Researcher: The target is the ribosomal processing cysteine protease Prp from Leptospira: MIRVKILRKGEEILGFESVGHASAEQGTKGSNLLCAAVGVLIQSLYLHLRKEGKAGPAEVRDGFLKFKILAGLENDPVVRTSFALVRDGLENLRDQYSSEIELIGE

The starting minibinder is: MSEEERKTLKSAFRFLVTPQYGLLLAARGRGNPNYKPPVPATPEMLKSFAEAAMTDNPEELERKLNEFFKKFSKEFDRDFEKFVKSL

Predicted starting complex, target first:
């Protein structure tokens, strides 16, 4: 199970957290491809926002990524648009792999 | 469009297509032929992208993506020019 949480306060985006791995039920190669797809979505979100100066440094461990939006940028258009793009991708994957992906959003 | 604005737009375009390659990987792994990305990907590109995507480390992913887009720069530049013309 991969759990993705968009950290919010109302409409303000405070950050992002992802925990877990796809199950062995997907098989080694199939499980790796789903994990890779989710991993690229969330890591690309982080990398883009870091390059744009919108996010602080991530906490990274095996199967764990967490980062925060810099203070005062919680309503920034780049932040909102980038999160919307990645959320759409994650929802598409969740709809196809509902036992493997949980989206916990505010 | 200034050259600086063009560089910024190209970086944004890379961010736009990267998640779509991720979705295509998941669709291919599940055998879903119905997913159609707005940017075409050859089997060679998908294999290289899958290899780049096998990391939980954002710094490693960034290096691998830089190598990927450099390797397929002709395809990426072509797709970027099509994107610019569609605006």
């Amino acid at each position: 199970m991969i759990r993705v949480k968009i950290l919010r306060k109302g409409e303000e985006i405070l950050g992002f957290e992802s925990v877990g791995h796809a199950s062995a039920e997907q098989g080694t190669k199939g499980s790796n491809l789903l994990c890779a797809a989710v991993g690229v979505l969330i890591q690309s979100l982080y990398l883009h926002l870091r390059k744009e100066g919108k996010a602080g440094p991530a906490e990274v461990r095996d199967g764990f990524l967490k980062f925060k939006i810099l203070a005062g940028l919680e309503n920034d258009p780049v932040v909102r648009t980038s999160f919307a793009l990645v959320r759409d991708g994650l929802e598409n994957l969740r709809d196809q792999y509902s036992s493997e992906i949980e989206l916990i959003g505010e | 469009m200034s050259e600086e604005e063009r560089k910024t737009l190209k970086s944004a375009f890379r961010f736009l297509v990267t998640p779509q390659y991720g979705l295509l990987l998941a669709a291919r792994g599940r055998g879903n032929p119905n997913y159609k990305p707005p940017v075409p990907a050859t089997p060679e590109m998908l294999k290289s992208f899958a290899e780049a995507a096998m990391t939980d480390n954002p710094e490693e992913l960034e290096r691998k993506l830089n190598e990927f887009f450099k390797k397929f720069s002709k395809e990426f530049d072509r797709d970027f020019e099509k994107f610019v013309k569609s605006l």

Where do they meet?

Modeller: Mostly along the target's helices. The binder's first helix lies against target Leu41, Leu45, Leu85, Leu93 and Tyr97, while its second and third helices meet Ala36, Val40, Gln43 and Leu47. Nothing here is measured: structures and effects on binding are all computed predictions.

Researcher: What does P19L+R30M+P58S do to the binder?

Modeller: Pro19 contacts target Leu41, Arg30 contacts Tyr97, and Pro58 contacts Tyr46, Leu47 and Val60. Predicted affinity decreases. The design cannot be placed reliably, and no single mutation can be blamed.

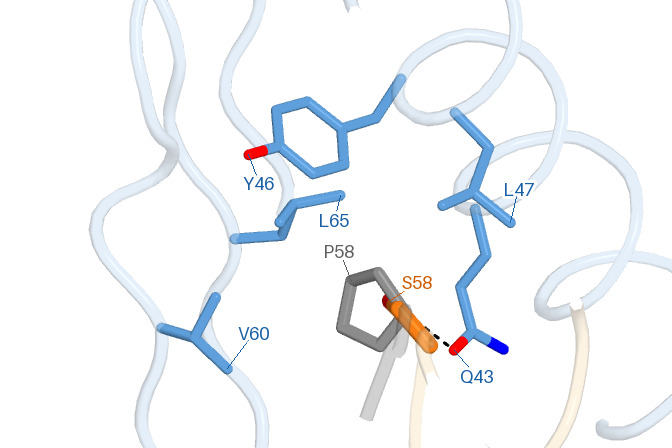
P58S near target Tyr46, Leu47 and Val60, with the old side chain gray, the new one orange and target residues blue. Here and below, any dashes link polar atoms that lie close in one sampled model; a bond that most other predictions lack is treated as absent in the text.

Researcher: What about F15Q?

Modeller: Phe15 nestles among target Ser44, Leu45, His48, Ser82 and Leu85. The design is predicted to bind worse, and its position becomes uncertain. A polar amide probably cannot replace the ring's broad, nonpolar surface.

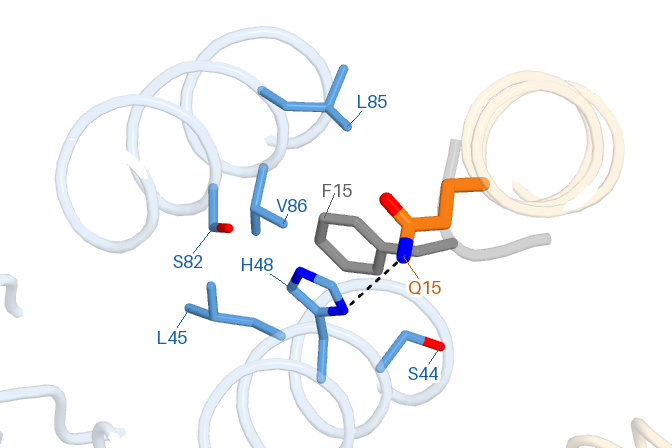
F15Q among target Ser44, Leu45, His48 and Leu85.

Researcher: And L23Y+F49M+M54Q?

Modeller: Leu23 rests on target Gly89 and Leu93, Phe49 on Val40, and Met54 on Ala36. The modelled interaction gets weaker, with no dependable arrangement. Added polarity at these nonpolar contacts may contribute.

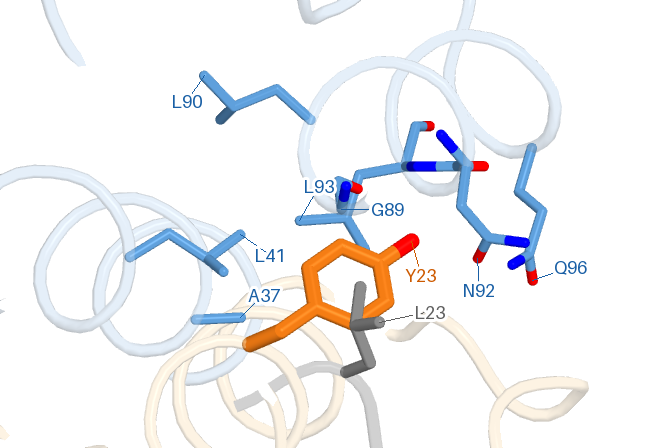
L23Y, overlaid on the earlier pose, near target Gly89 and Leu93.

Researcher: Does a swap as small as L61I matter?

Modeller: Leu61 touches target Val40, Gln43 and Leu47. The design scores below the start, and its docking is unclear. Isoleucine is similarly hydrophobic but branches nearer the backbone, so shape probably matters here.

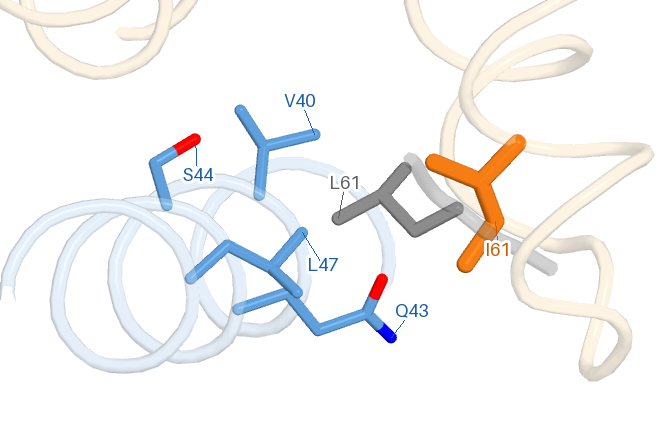
L61I beside target Val40, Gln43 and Leu47.

Researcher: How does P58I fare?

Modeller: Pro58 begins the binder's third helix, against target Tyr46, Leu47 and Val60. This is expected to be a weaker binder, without a trustworthy placement. Proline's compact ring may both start the helix and fit the surface.

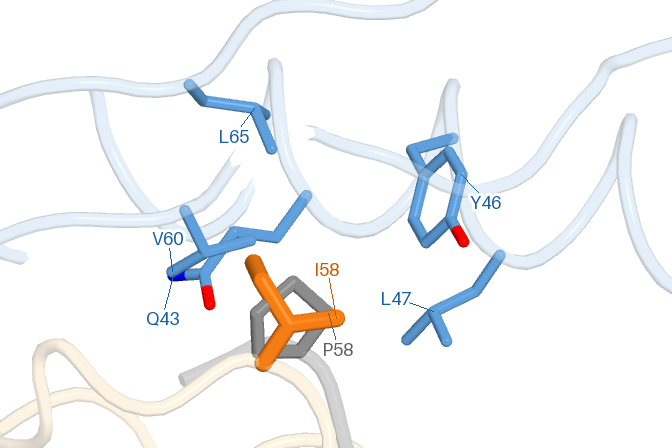
P58I, overlaid on the earlier pose, near target Tyr46, Leu47 and Val60.

Researcher: What happens with M54F+L61S+E62R?

Modeller: Met54 meets target Ala36, Leu61 meets Val40, Gln43 and Leu47, and Glu62 also touches Leu47. Predicted affinity decreases, and the complex is poorly defined. Serine's lack of hydrophobic bulk is one possible cause.

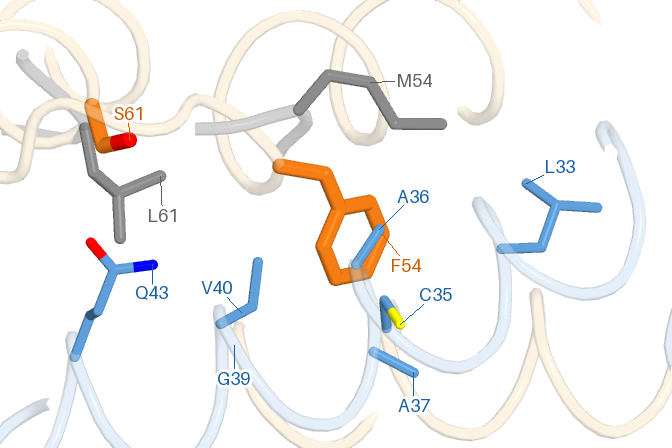
L61S and M54F, overlaid on the earlier pose, near target Ala36, Val40 and Gln43.

Researcher: And P19V+G22A+L61F?

Modeller: Pro19 touches target Leu41, Gly22 only grazes Ala37, and Leu61 lies on Val40, Gln43 and Leu47. Predicted affinity increases greatly, making this the best design so far, and all three mutations carry forward. Val19 now also reaches target Leu85, Ala22 contacts Ala37, Val40 and Leu41, and Phe61 keeps leucine's partners. Binder Leu25 gains target Leu33, although Ala26 loses its backbone hydrogen bond to Tyr97 and Pro58 leaves Leu47. Fuller packing and a steadier helix without proline and glycine are plausible reasons, but the credit cannot be divided.

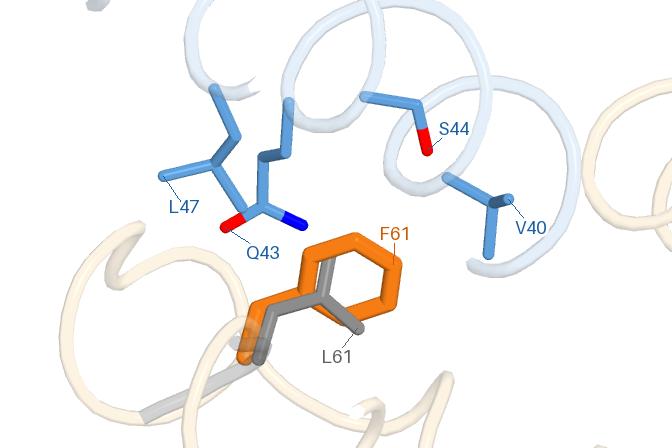
L61F beside target Val40, Gln43 and Leu47.

Researcher: On that design, what does A26V do?

Modeller: Ala26 brushes target Leu33, Leu34, Ala37, Leu93 and Tyr97. The variant is predicted to bind worse. Val26 sits more closely against Leu34, Leu93 and Tyr97, and binder Arg30 gains a hydrogen bond to the backbone of target Gly30. Those gains don't explain the result; valine may crowd the site or suit the helix less.

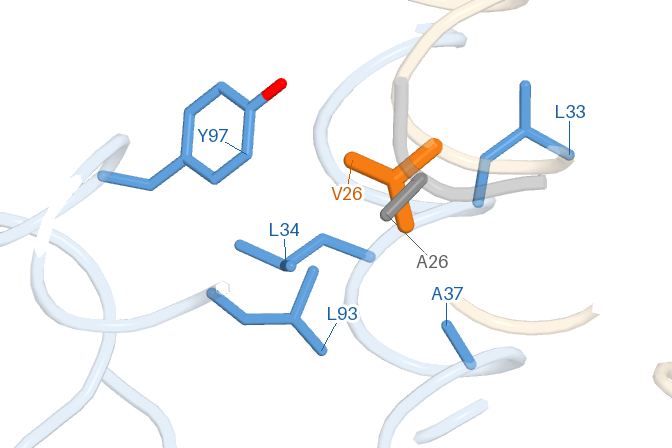
A26V near target Leu34, Leu93 and Tyr97.

Researcher: What about L16Y+A22M+F49Y?

Modeller: Leu16 contacts target Leu85, Ala22 contacts Ala37, Val40 and Leu41, and Phe49 contacts Val40. It scores below the best design so far. Tyr16 and Met22 keep those partners, but Tyr49 hardly reaches Val40. Binder Leu25 loses target Leu33, and Arg30 replaces Asn32 in hydrogen bonding to target Gln96. The extra bulk may shift the binder.

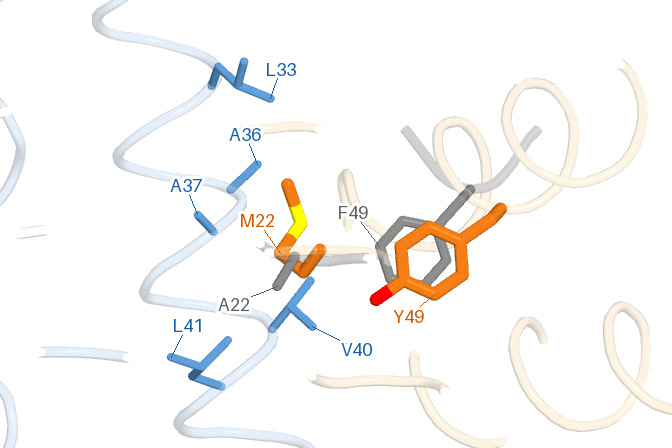
A22M and F49Y near target Ala37, Val40 and Leu41.

Researcher: And R14L?

Modeller: Arg14 has no consistent partner on the target. The modelled interaction gets weaker. Leu14 finds no partner either, so contacts don't explain it.

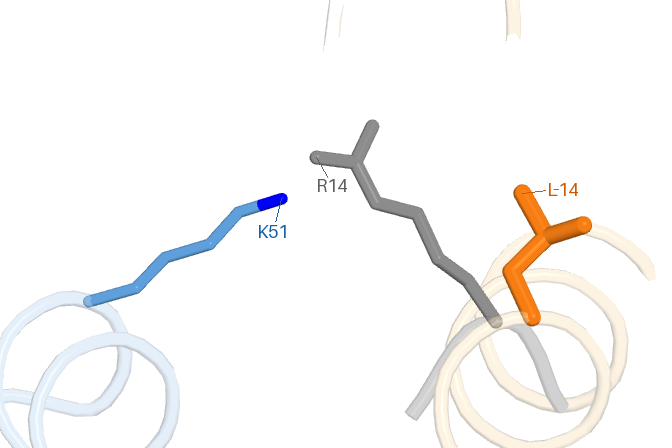
R14L, shown with target Lys51.

Researcher: What does adding a methyl with G29A do?

Modeller: Binder Gly29 skims target Gly30 and Leu33. The design is expected to be a much weaker binder. Ala29 settles on Leu33, and binder Ala26 gains contacts with target Leu93 and Tyr97. However, Ala22 loses target Ala37, Leu25 loses Leu33, and Asn32 loses its hydrogen bond to Gln96. Glycine probably allows a close approach that even a methyl disturbs.

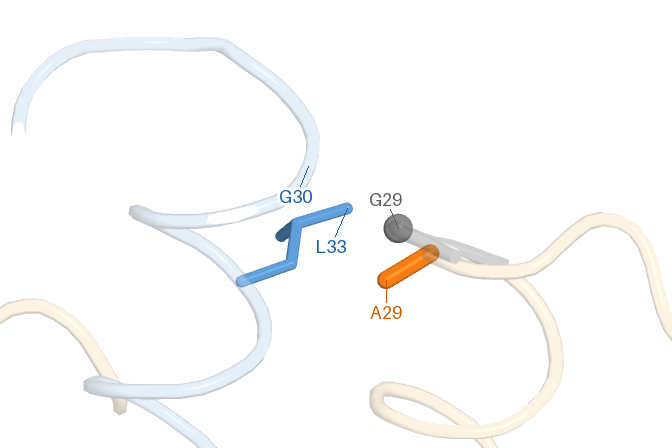
G29A beside target Gly30 and Leu33.

Researcher: How about F15M+A22M+L23F?

Modeller: Phe15 occupies its pocket by target Leu45 and Leu85, Ala22 faces Ala37, Val40 and Leu41, and Leu23 faces Gly89 and Leu93. Predicted affinity decreases sharply, and no credible placement emerges. All three stay hydrophobic, which suggests that the first helix needs particular shapes.

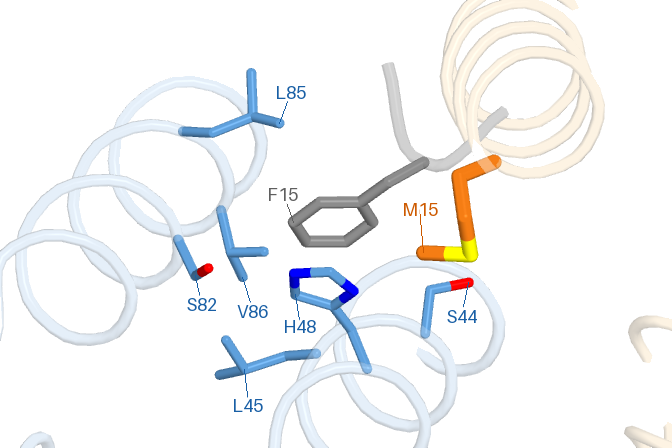
F15M among target Leu45, His48, Leu85 and Val86.

Researcher: And S11D+A26P+E62W?

Modeller: Ser11 grazes target His48 and Glu52, Ala26 lightly meets the patch around Leu34 and Tyr97, and Glu62 touches Leu47. It is predicted to bind worse. Asp11 forms a salt bridge with target Lys51, Pro26 sits closer to the patch, and Trp62 keeps Leu47. But binder Lys7 nears the like-charged Lys51, Leu25 slides from target Leu33 to Ala36 and Ala37, and Arg30 leaves Tyr97. Proline may distort the helix, though its effect isn't isolated.

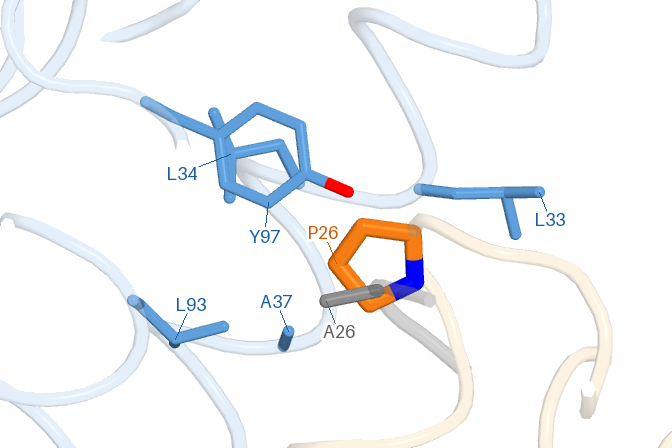
A26P near target Leu34, Ala37, Leu93 and Tyr97.

Researcher: What comes of R14Y+R30K+E62A?

Modeller: Arg14 lacks a regular partner, Arg30 lies on target Tyr97, and Glu62 on Leu47. Predicted affinity is essentially unchanged, so these mutations are not kept. Tyr14 stays unengaged, Ala62 retains Leu47, and Lys30 contacts Leu34 and Tyr97 while pairing with target Glu100. These positions may be tolerant, or the effects may cancel.

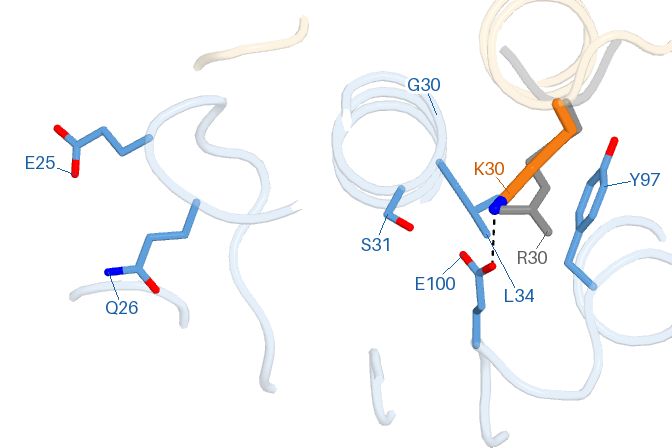
R30K near target Leu34, Tyr97 and Glu100.

Researcher: What about A26R+D56G+F61I?

Modeller: Ala26 faces the same nonpolar patch, Asp56 sits near the like-charged target Asp62, and Phe61 covers Val40, Gln43 and Leu47. The modelled interaction gets far weaker, leaving the binder's location uncertain. Arginine may be too large and charged for the patch, and isoleucine at 61 was already unfavorable alone.

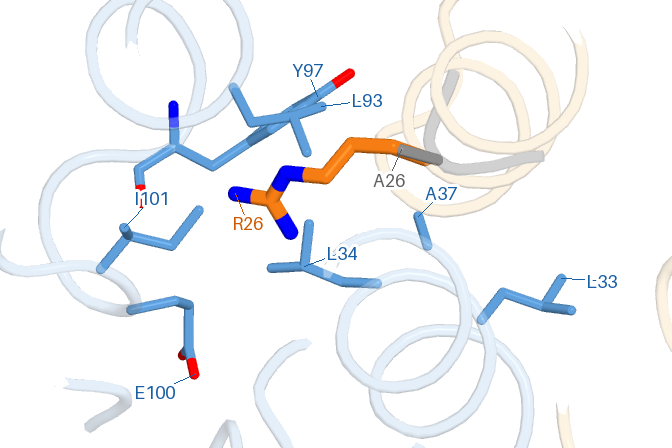
A26R, overlaid on the earlier pose, near target Leu34, Leu93 and Tyr97.

Researcher: And F15A+F49L+E62S?

Modeller: Phe15 fills its pocket, Phe49 touches target Val40, and Glu62 touches Leu47. The design scores below the best so far. Leu49 and Ser62 hold their contacts, but Ala15 only brushes target Leu85. Binder Leu25 moves from target Leu33 to Ala37, and Asn57 loses its backbone hydrogen bond to Gln43. The emptied pocket is the likeliest cause.

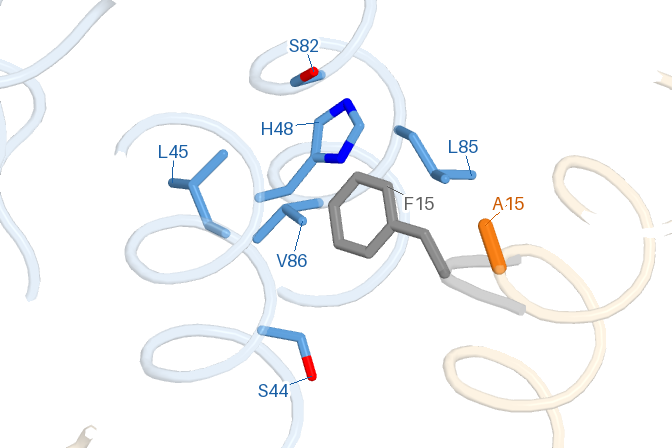
F15A among target Leu45, His48, Leu85 and Val86.

Researcher: What does T8R do?

Modeller: Thr8, early in the first helix, makes no lasting target contact. Predicted affinity increases, so this becomes the best design so far and T8R is kept. Arg8 forms a salt bridge with target Glu52. Its long, positive side chain probably reaches a charge at the rim without disturbing the core.

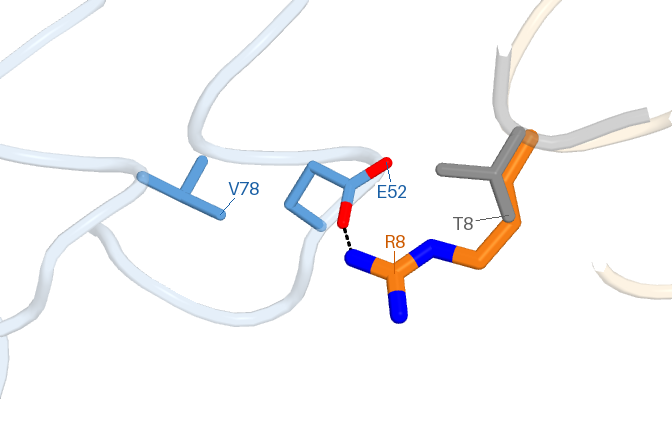
T8R near target Glu52 and Val78.

Researcher: From there, what about S11M+A22V+F61Y?

Modeller: Ser11 skims target His48 and Lys51, Ala22 fits against Ala37, Val40 and Leu41, and Phe61 against Val40, Gln43 and Leu47. It is predicted to bind much worse, with no reliable arrangement. Valine may crowd position 22, or tyrosine's hydroxyl may be unwelcome at 61.

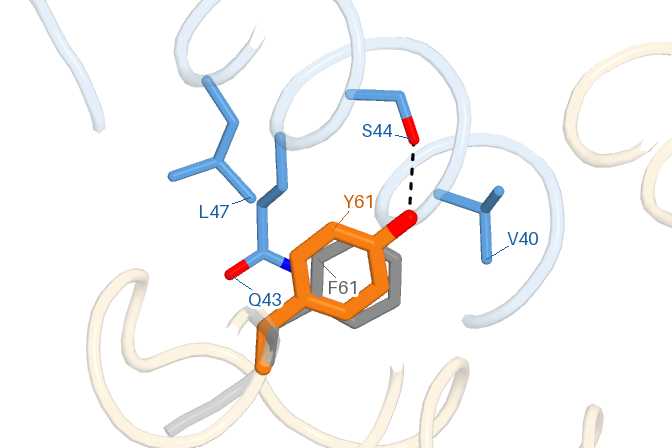
F61Y beside target Val40, Gln43 and Leu47.

Researcher: And R30K+M54D+D56S?

Modeller: In this background Arg30 touches target Tyr97 and pairs with Glu100, Met54 touches Ala36, and Asp56 is near target Asp62. The modelled interaction gets weaker. Lys30 keeps Tyr97 and hydrogen bonds to the backbone of Gln96, but lacks the salt bridge. Asp54 disengages, and Ser56 grazes target Gln43 and Val60. The lost contacts may outweigh any relief of charge repulsion.

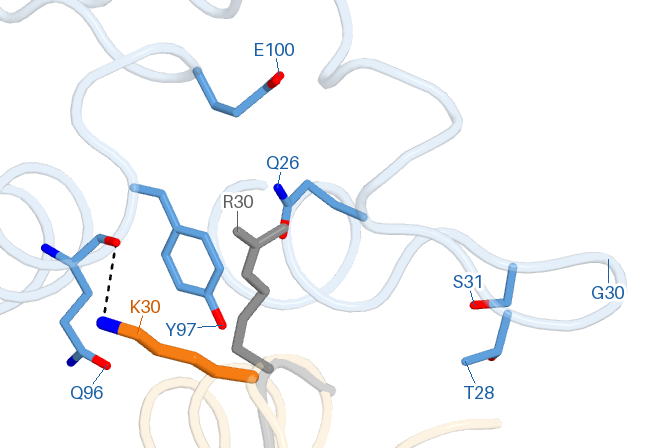
R30K near target Gln96, Tyr97 and Glu100.

Researcher: Which design is best overall?

Modeller: The one carrying T8R+P19V+G22A+L61F, which has a confidently modelled interface and is predicted to bind far better than the start: MSEEERKRLKSAFRFLVTVQYALLLAARGRGNPNYKPPVPATPEMLKSFAEAAMTDNPEEFERKLNEFFKKFSKEFDRDFEKFVKSL

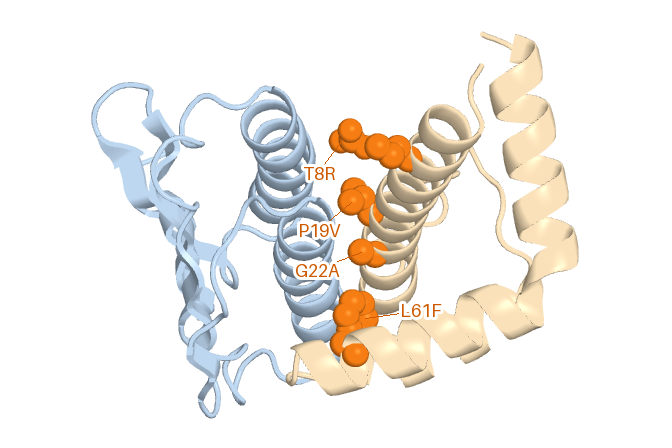
The final complex, with the target pale blue, the binder pale orange and side chains that differ from the start as orange spheres.

Researcher: So what does this target want from a binder?

Modeller: The predictions favor a closely fitted hydrophobic face. On the binder's first helix, that means Phe15 in the pocket by target Leu45 and Leu85, Val19 and Ala22 against Leu41, Leu23 against Leu93, and little bulk at Ala26 and Gly29. Further along, they favor Pro58 by target Tyr46 and Val60 and Phe61 over Val40 and Leu47, with nonpolar Phe49 and Met54 in support. The preferences at 16, 19, 22, 23, 49 and 54, and for phenylalanine at 61, rest on combined mutations.

At the rim they favor positive side chains, with Arg8 reaching target Glu52 and Arg30 near Glu100. They disfavor a polar or small residue at 15, isoleucine at 58 or 61, leucine at 14, and larger residues at 22, 26 or 29, even where the added bulk makes new contacts.